Shaping a nanobody against a Pedobacter lipocalin-like protein

The target is a lipocalin-like domain-containing protein from Pedobacter, possibly one domain of a longer chain. Its site consists mostly of beta strands and adjoining loops.

Target sequence: MKKQLTFATMLLLFMAGIATGCKKETGADRSLKKKIEGKWQVSKVETTIEGTAMTTYTGIPTDFFEFRNDDNDQVEVSIGAQRTLGTYATLANDDLNLSLSGKILKSVVNTITDNKFEFTATVEGSSPKEVRKYYLSR

Starting nanobody: EVQLVESGGGVVQPGGSLRLSCVASRIIFSIRLMAWYRQTPGNQRDWLATINRKGFADYADSVKGRFTVSRDNAKNTVYLQMNSLRPEDTALYYCRDLYRDYWGQGTLVTVSS

Co-folded model of the target and the binder:
């Protein structure tokens, strides 16, 4: 009787720990979401197409990313004259996927602070491979 | 372990319709960014559509207006309604969880007369 009660108690605690702590989809992948919410100015975008030299786009004051804080997982992007409303998902490893303008940007977060957000995005399915490094600030 | 299982594939005549389903298990489906892809022999998988947890959807130009992605969070299921099917839509169709980068095994769609 002692062992069965202890086992049941340990099982409940163990299941609760498993539900909150491991590879389960918990709030851990939402910590990046809190950090990136809001508006960011685009400082520059570096683009590398495989087999070619890197090119640089310098941001202008009207360029932005806005990760909307309305819990709809939407991001609005304005670069140059183009505006796009897309979606995003933060990953368990604190990386980022964006769905914008009919493309998936598989992204690795390089820097995230209160006033800098830099990430490297691979344009999925691009051939030759296209990689973009975004430098955002606020 | 996590599973994404596609179904609803089959043989259909040009101009016909099919509805694909992808049932997810062992994930918190309601928070997922889900997508549909297809693959023809000798080619990489092509993105078709994405749907976020709130039902916002986006489509590849090649299927826009013919295909509709939807989801039922209570059933852990994402759907692809395919209308006005063409022979070039013949492919293996995959669902994908873009949140964790999981893939299904695929369901075959054949469009032929």
């Amino acid at each position: 009787m002692k062992k069965q009660l202890t086992f049941a108690t340990m099982l409940l605690l163990f299941m609760a720990g498993i539900a909150t702590g491991c590879k389960k989809e918990t709030g851990a992948d939402r910590s990046l979401k809190k950090k990136i919410e809001g508006k960011w100015q685009v400082s520059k975008v570096e683009t590398t197409i495989e087999g070619t030299a890197m090119t640089t786009y310098t941001g202008i004051p009207t360029d932005f990313f806005e990760f909307r804080n309305d819990d709809n997982d939407q991001v609005e992007v304005s670069i140059g004259a183009q505006r796009t409303l897309g979606t995003y998902a933060t990953l368990a490893n604190d990386d980022l996927n964006l769905s914008l303008s009919g493309k998936i940007l598989k992204s690795v977060v390089n820097t995230i602070t209160d006033n800098k957000f830099e990430f490297t995005a691979t344009v999925e399915g691009s051939s030759p491979k296209e990689v973009r490094k975004y430098y955002l600030s606020r | 372990e996590v599973q994404l299982v596609e179904s609803g594939g089959g043989v259909v005549q040009p101009g016909g319709s099919l509805r694909l389903s992808c049932v997810a298990s062992r994930i918190i489906f309601s928070i997922r960014l889900m997508a549909w892809y297809r693959q023809t022999p000798g080619n990489q998988r092509d993105w078709l559509a994405t749907i976020n947890r709130k039902g916002f959807a986006d489509y590849a130009d090649s299927v826009k207006g013919r295909f509709t992605v939807s989801r039922d969070n209570a059933k852990n299921t994402v759907y692809l309604q395919m209308n006005s099917l063409r022979p070039e839509d013949t492919a293996l169709y995959y669902c994908r969880d873009l949140y964790r980068d999981y893939w299904g095994q695929g369901t075959l769609v054949t469009v032929s007369s």

Residues are numbered sequentially along each chain, without an antibody numbering scheme. All structures and changes in binding here are computed, not measured.

Initially, the binder's CDR2 loop meets the target's acidic stretch around Asp71 and Asp73, while CDR3 reaches target Asn97, Ile104, Lys106 and Glu124. CDR1 touches target Ala89, and the framework also contributes. Each variant is built on, and compared with, the best design so far, called the incumbent.

1. Given N52T + R53E in CDR2, predicted binding drops sharply. Binder Asn52 had hydrogen-bonded to the backbone of target Asn72 and rested on Thr87, while binder Arg53 formed salt bridges with target Asp71 and Asp73. The variant finds no reliable pose. Placing glutamate beside those aspartates plausibly turns attraction into repulsion, although the loss of Asn52 may also matter.

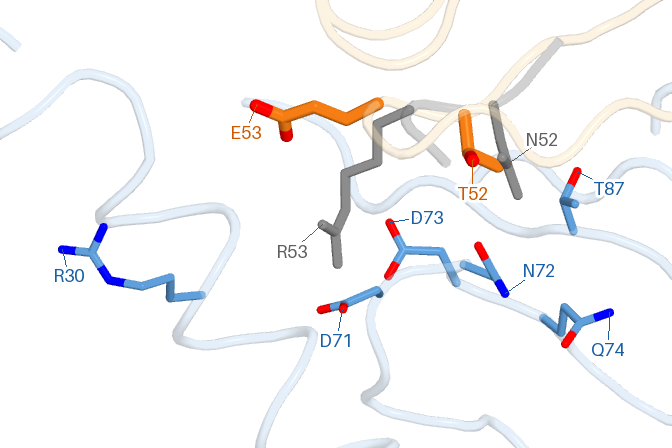
N52T + R53E near target Asp71, Asn72, Asp73 and Thr87, with old side chains gray, new ones orange and target residues blue. In every panel, a dashed line is a polar contact in that particular model; the text goes by what most predictions agree on, which may be fewer bonds.

2. The L33V + Y99S mutant should bind more avidly than the incumbent, and replaces it. In CDR1, Leu33 packed only on target Ala89, whereas Val33 also meets Asp73 and Thr87. In CDR3, Ser99 merely grazes the target around Thr90 and Leu91, as tyrosine did. Binder Thr50 gains a hydrogen bond to target Ser99 and packing on Thr87, though binder Arg53 loses its bridge to target Asp71. Smaller side chains may let the surfaces settle together, but neither substitution can be credited alone.

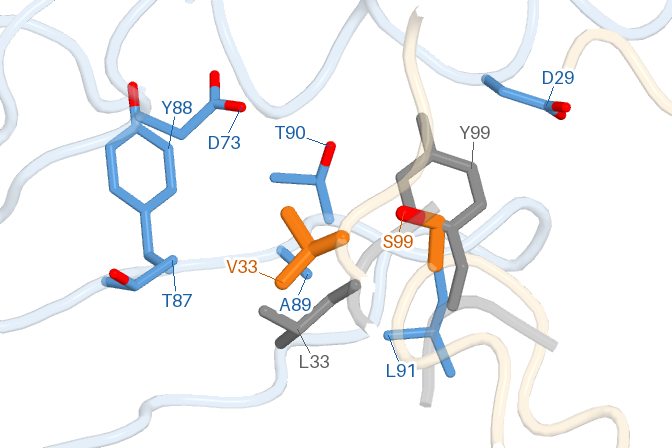
L33V + Y99S beside target Asp73, Thr87, Ala89, Thr90 and Leu91.

3. With S30R + I31L in CDR1, the modelled grip neither tightens nor loosens appreciably. Binder position 30 has no lasting contact before or after, and position 31 gives up only a glancing touch on target Arg30. A salt bridge from binder Arg100 to target Glu25 disappears at no evident cost. The incumbent stays.

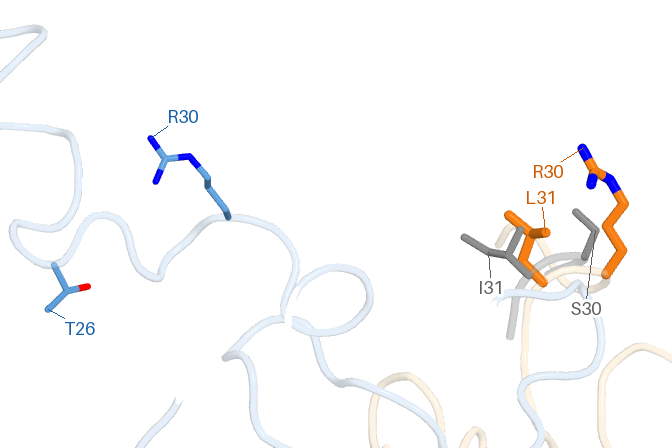
S30R + I31L near target Thr26 and Arg30.

4. Predicted binding falls steeply with I31V + R53Y, and no convincing pose emerges. Binder Ile31 hardly touched the target, but Arg53 bridged to target Asp73 and hydrogen-bonded to the backbone of Asp71. Tyrosine supplies no positive charge for this acidic loop, which makes it the likelier culprit.

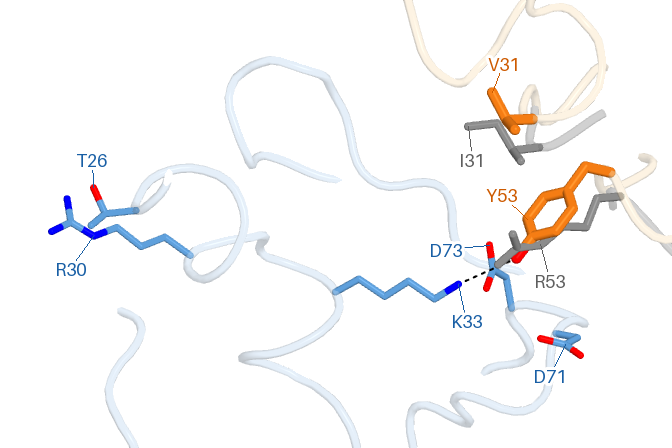
I31V + R53Y with target Arg30, Lys33, Asp71 and Asp73.

5. The F29S + S30R mutant should bind far more avidly, and becomes the incumbent. Neither CDR1 position holds a steady contact before or after, and binder Arg100 loses its salt bridges to target Glu25 and Asp29, so the contacts do not explain the gain. S30R brought no benefit alongside I31L, which hints that removing phenylalanine matters, perhaps through loop shape. F29S is never tested alone, however.

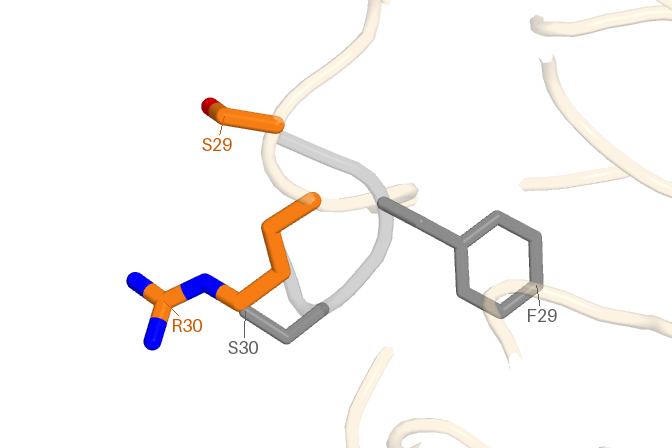
F29S + S30R, with the old binder laid onto the new pose and no target residue close enough to draw.

6. With L98D + S99T in CDR3, the computed grip loosens greatly, leaving no trustworthy pose. Binder Leu98 packed on target Asn97 and Ile104, and its backbone hydrogen-bonded to Asn97; binder Ser99 made only light contact. Aspartate would put a charge against nonpolar Ile104, a probable penalty, though threonine's share is unknown.

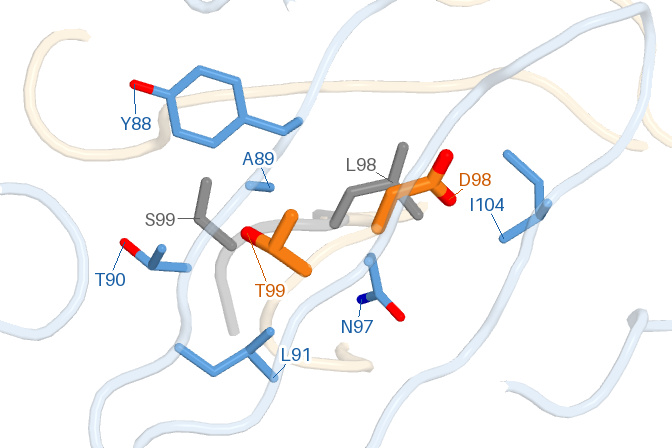
L98D + S99T, laid onto the earlier design's pose, near target Ala89, Thr90, Asn97 and Ile104.

7. Given I28T + D58S, predicted binding stays about level, and the incumbent stands. Binder position 28 in CDR1 remains out of steady contact, while Ser58 in CDR2 just brushes target Ser99, where aspartate had no regular partner. Binder Arg53 loses its bridge to target Asp73, so that particular pairing appears dispensable here.

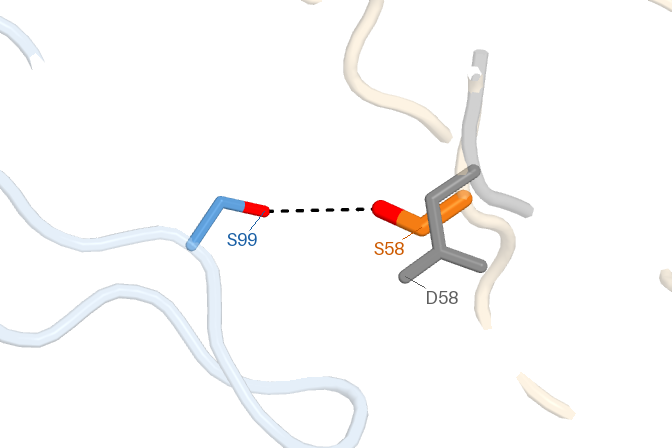
D58S beside target Ser99.

8. The V33L + S99Y mutant, which restores both starting residues, should bind less avidly than the incumbent. Binder Tyr99 packs on target Leu91 and Ala92 and makes a backbone hydrogen bond with Ala92. Yet binder Leu33 trades target Asp73 and Thr87 for Asn97, and binder Thr50 loses its hold on target Thr87 and Ser99. New contacts from binder Lys54 and Phe56 apparently do not compensate. This mirrors variant 2, suggesting that the bulkier pair disturbs the fit against the strands.

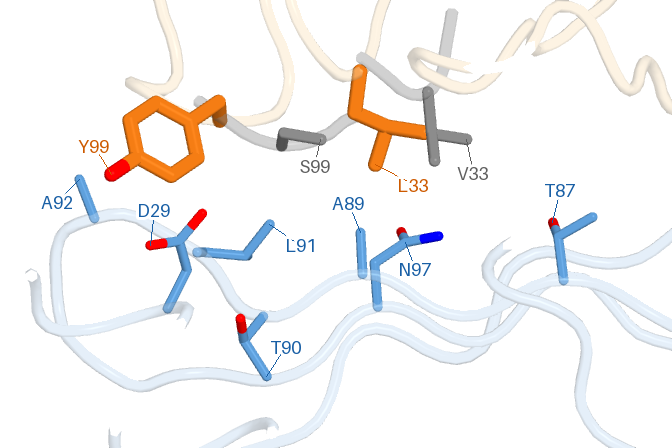
V33L + S99Y with target Thr87, Ala89, Leu91, Ala92 and Asn97.

9. The predicted grip of the L98Y + S99L variant weakens drastically, and its placement becomes uncertain. Both CDR3 side chains grow. Tyrosine may be too large for the space leucine fills against target Asn97 and Ile104, or the new leucine may crowd the strand around target Thr90.

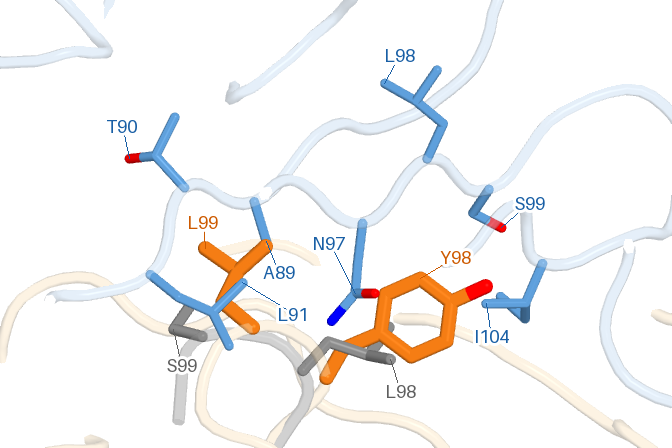
L98Y + S99L, laid onto the earlier design's pose, near target Thr90, Leu91, Asn97 and Ile104.

10. Computed binding holds roughly steady with I28T + I31L, so neither substitution is kept. Both CDR1 positions lack persistent contacts before and after. Elsewhere, binder Arg30 gains a salt bridge to target Asp71 and binder Arg32 a hydrogen bond to the backbone of Asp70, while binder Arg53 lets go of target Asp73. Neighboring arginines seem able to share the acidic loop.

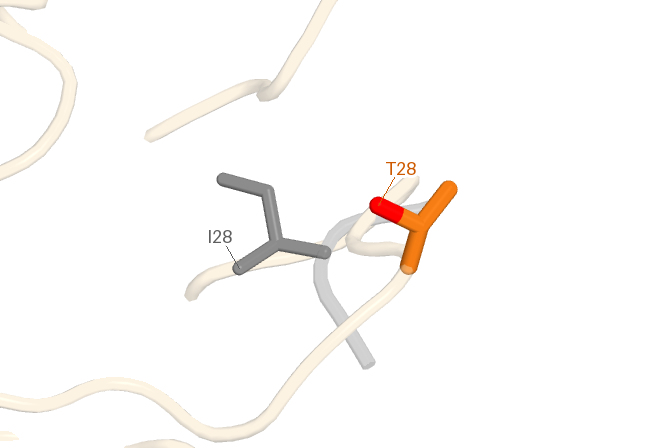
I28T, with the old binder laid onto the new pose and no target residue near enough to show.

11. The T50K + R53H mutant should bind far less avidly, and cannot be placed with confidence. In CDR2, Thr50 fitted against target Thr87 and hydrogen-bonded to target Ser99, a spot probably too tight for a long, charged lysine. Histidine is shorter than arginine and mostly neutral, so it would be a poor partner for target Asp71 and Asp73.

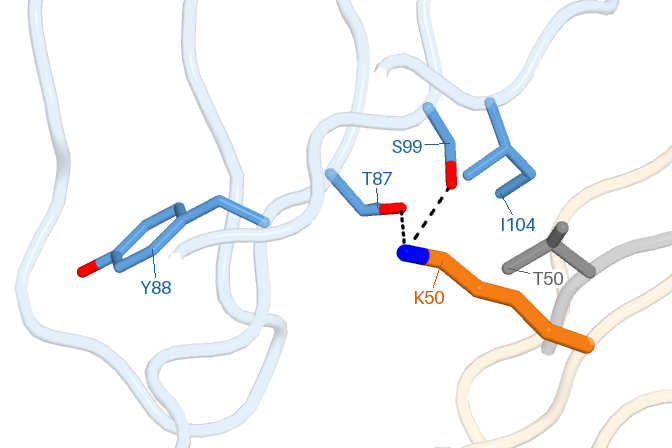
T50K near target Thr87, Ser99 and Ile104.

12. With V33D + S99Y, the modelled grip slackens severely, and no dependable pose remains. Binder Val33 lay against target Asp73, Thr87 and Ala89, so aspartate would bring a partly buried charge next to another acid. Tyr99 replaces a lightly touching serine, but it allowed a pose in variant 8, which points toward V33D as the larger problem.

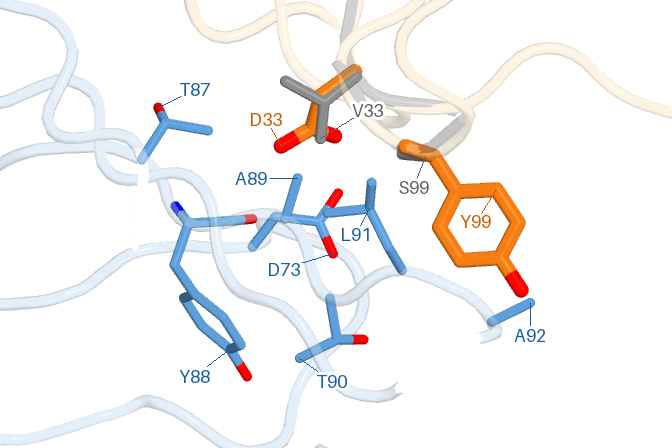
V33D + S99Y, laid onto the earlier design's pose, beside target Asp73, Thr87, Ala89 and Leu91.

13. Given T50M + R53Y, predicted binding drops. Binder Met50 still packs on target Thr87 but lacks threonine's hydroxyl and loses contact with target Ser99. Binder Tyr53 only skims target Asp71, and the bridge to Asp73 is gone. Binder Arg30 and Arg32 engage the acidic loop instead, perhaps softening the loss, but the incumbent stays.

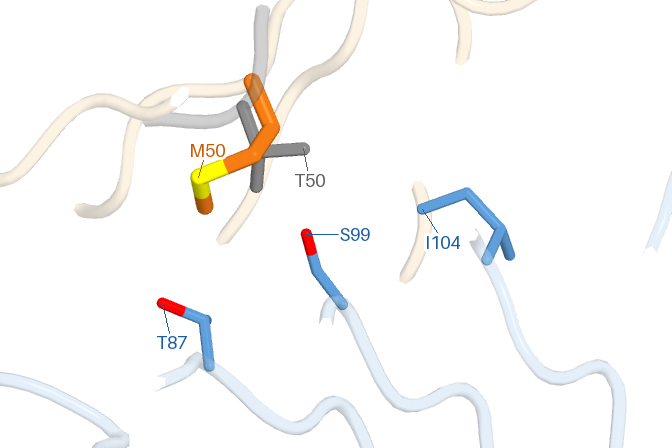
T50M with target Thr87, Ser99 and Ile104.

14. The R96K + S99N mutant should bind more avidly, and takes over as incumbent. In CDR3, Lys96 keeps arginine's salt bridge to target Glu124, along with its proximity to the like-charged Lys106. Binder Asn99 turns serine's faint touches into packing on target Ala89 and a hydrogen bond to the backbone of Thr90, though binder Leu98 stops packing on target Asn97. The amide's extra reach is a plausible explanation, but the two substitutions are not separated.

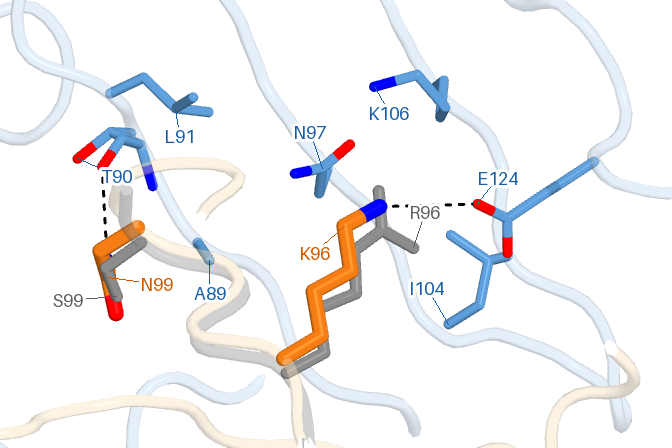
R96K + S99N near target Ala89, Thr90, Lys106 and Glu124.

15. The expected grip of the R53K + N99W variant loosens greatly. Binder Lys53 still packs on target Asp71 but loses arginine's salt bridges and its hydrogen bond to the target backbone, so charge alone may not suffice. Binder Trp99 gives up the bond to target Thr90 and lies against Lys33, Asp73 and Ala89. Binder Thr50 and Asn52 also lose packing, suggesting a shifted fit.

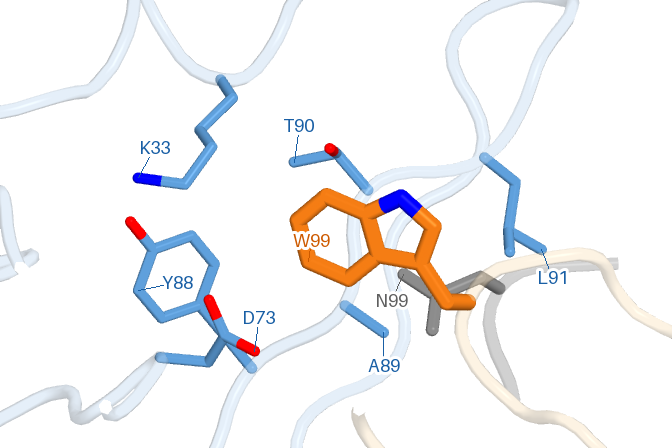
N99W beside target Lys33, Asp73, Ala89 and Thr90.

The best design overall is variant 14, predicted to bind far better than the start and modelled with a confident interface. It carries F29S + S30R + L33V + R96K + Y99N.

Final sequence: EVQLVESGGGVVQPGGSLRLSCVASRIISRIRVMAWYRQTPGNQRDWLATINRKGFADYADSVKGRFTVSRDNAKNTVYLQMNSLRPEDTALYYCKDLNRDYWGQGTLVTVSS

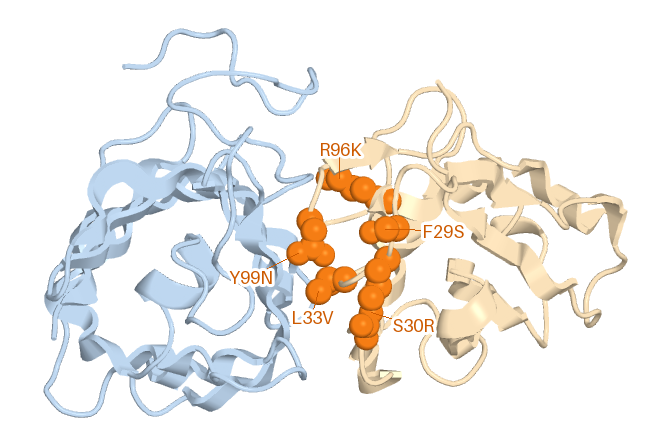
The final complex, with the target pale blue, the binder pale orange and side chains that differ from the start as orange spheres.

The predictions favor a binder that presents Arg53 to the target's Asp71 and Asp73, with Asn52 and Lys54 alongside at target Asn72. Against the strands they favor compact side chains: Val33 on target Thr87 and Ala89, Thr50 bonding to target Ser99, and Asn99 reaching the backbone of target Thr90. Leu98 is best retained, with a positive residue at 96 for target Glu124.

The binder's Tyr37 on target Glu124, Trp47 on Gly102 and Ile104, and Asp101 on Lys106 complete the main interface, though none was varied. Ser29 with Arg30 is favored without a clear contact explanation, while positions 28, 31 and 58 appear tolerant.

The predictions disfavor acids at binder positions 33, 53 and 98, long side chains at 50, bulky ones at 98 and 99, and every tested replacement of Arg53. Because all substitutions came in pairs, these single-position preferences remain inferences.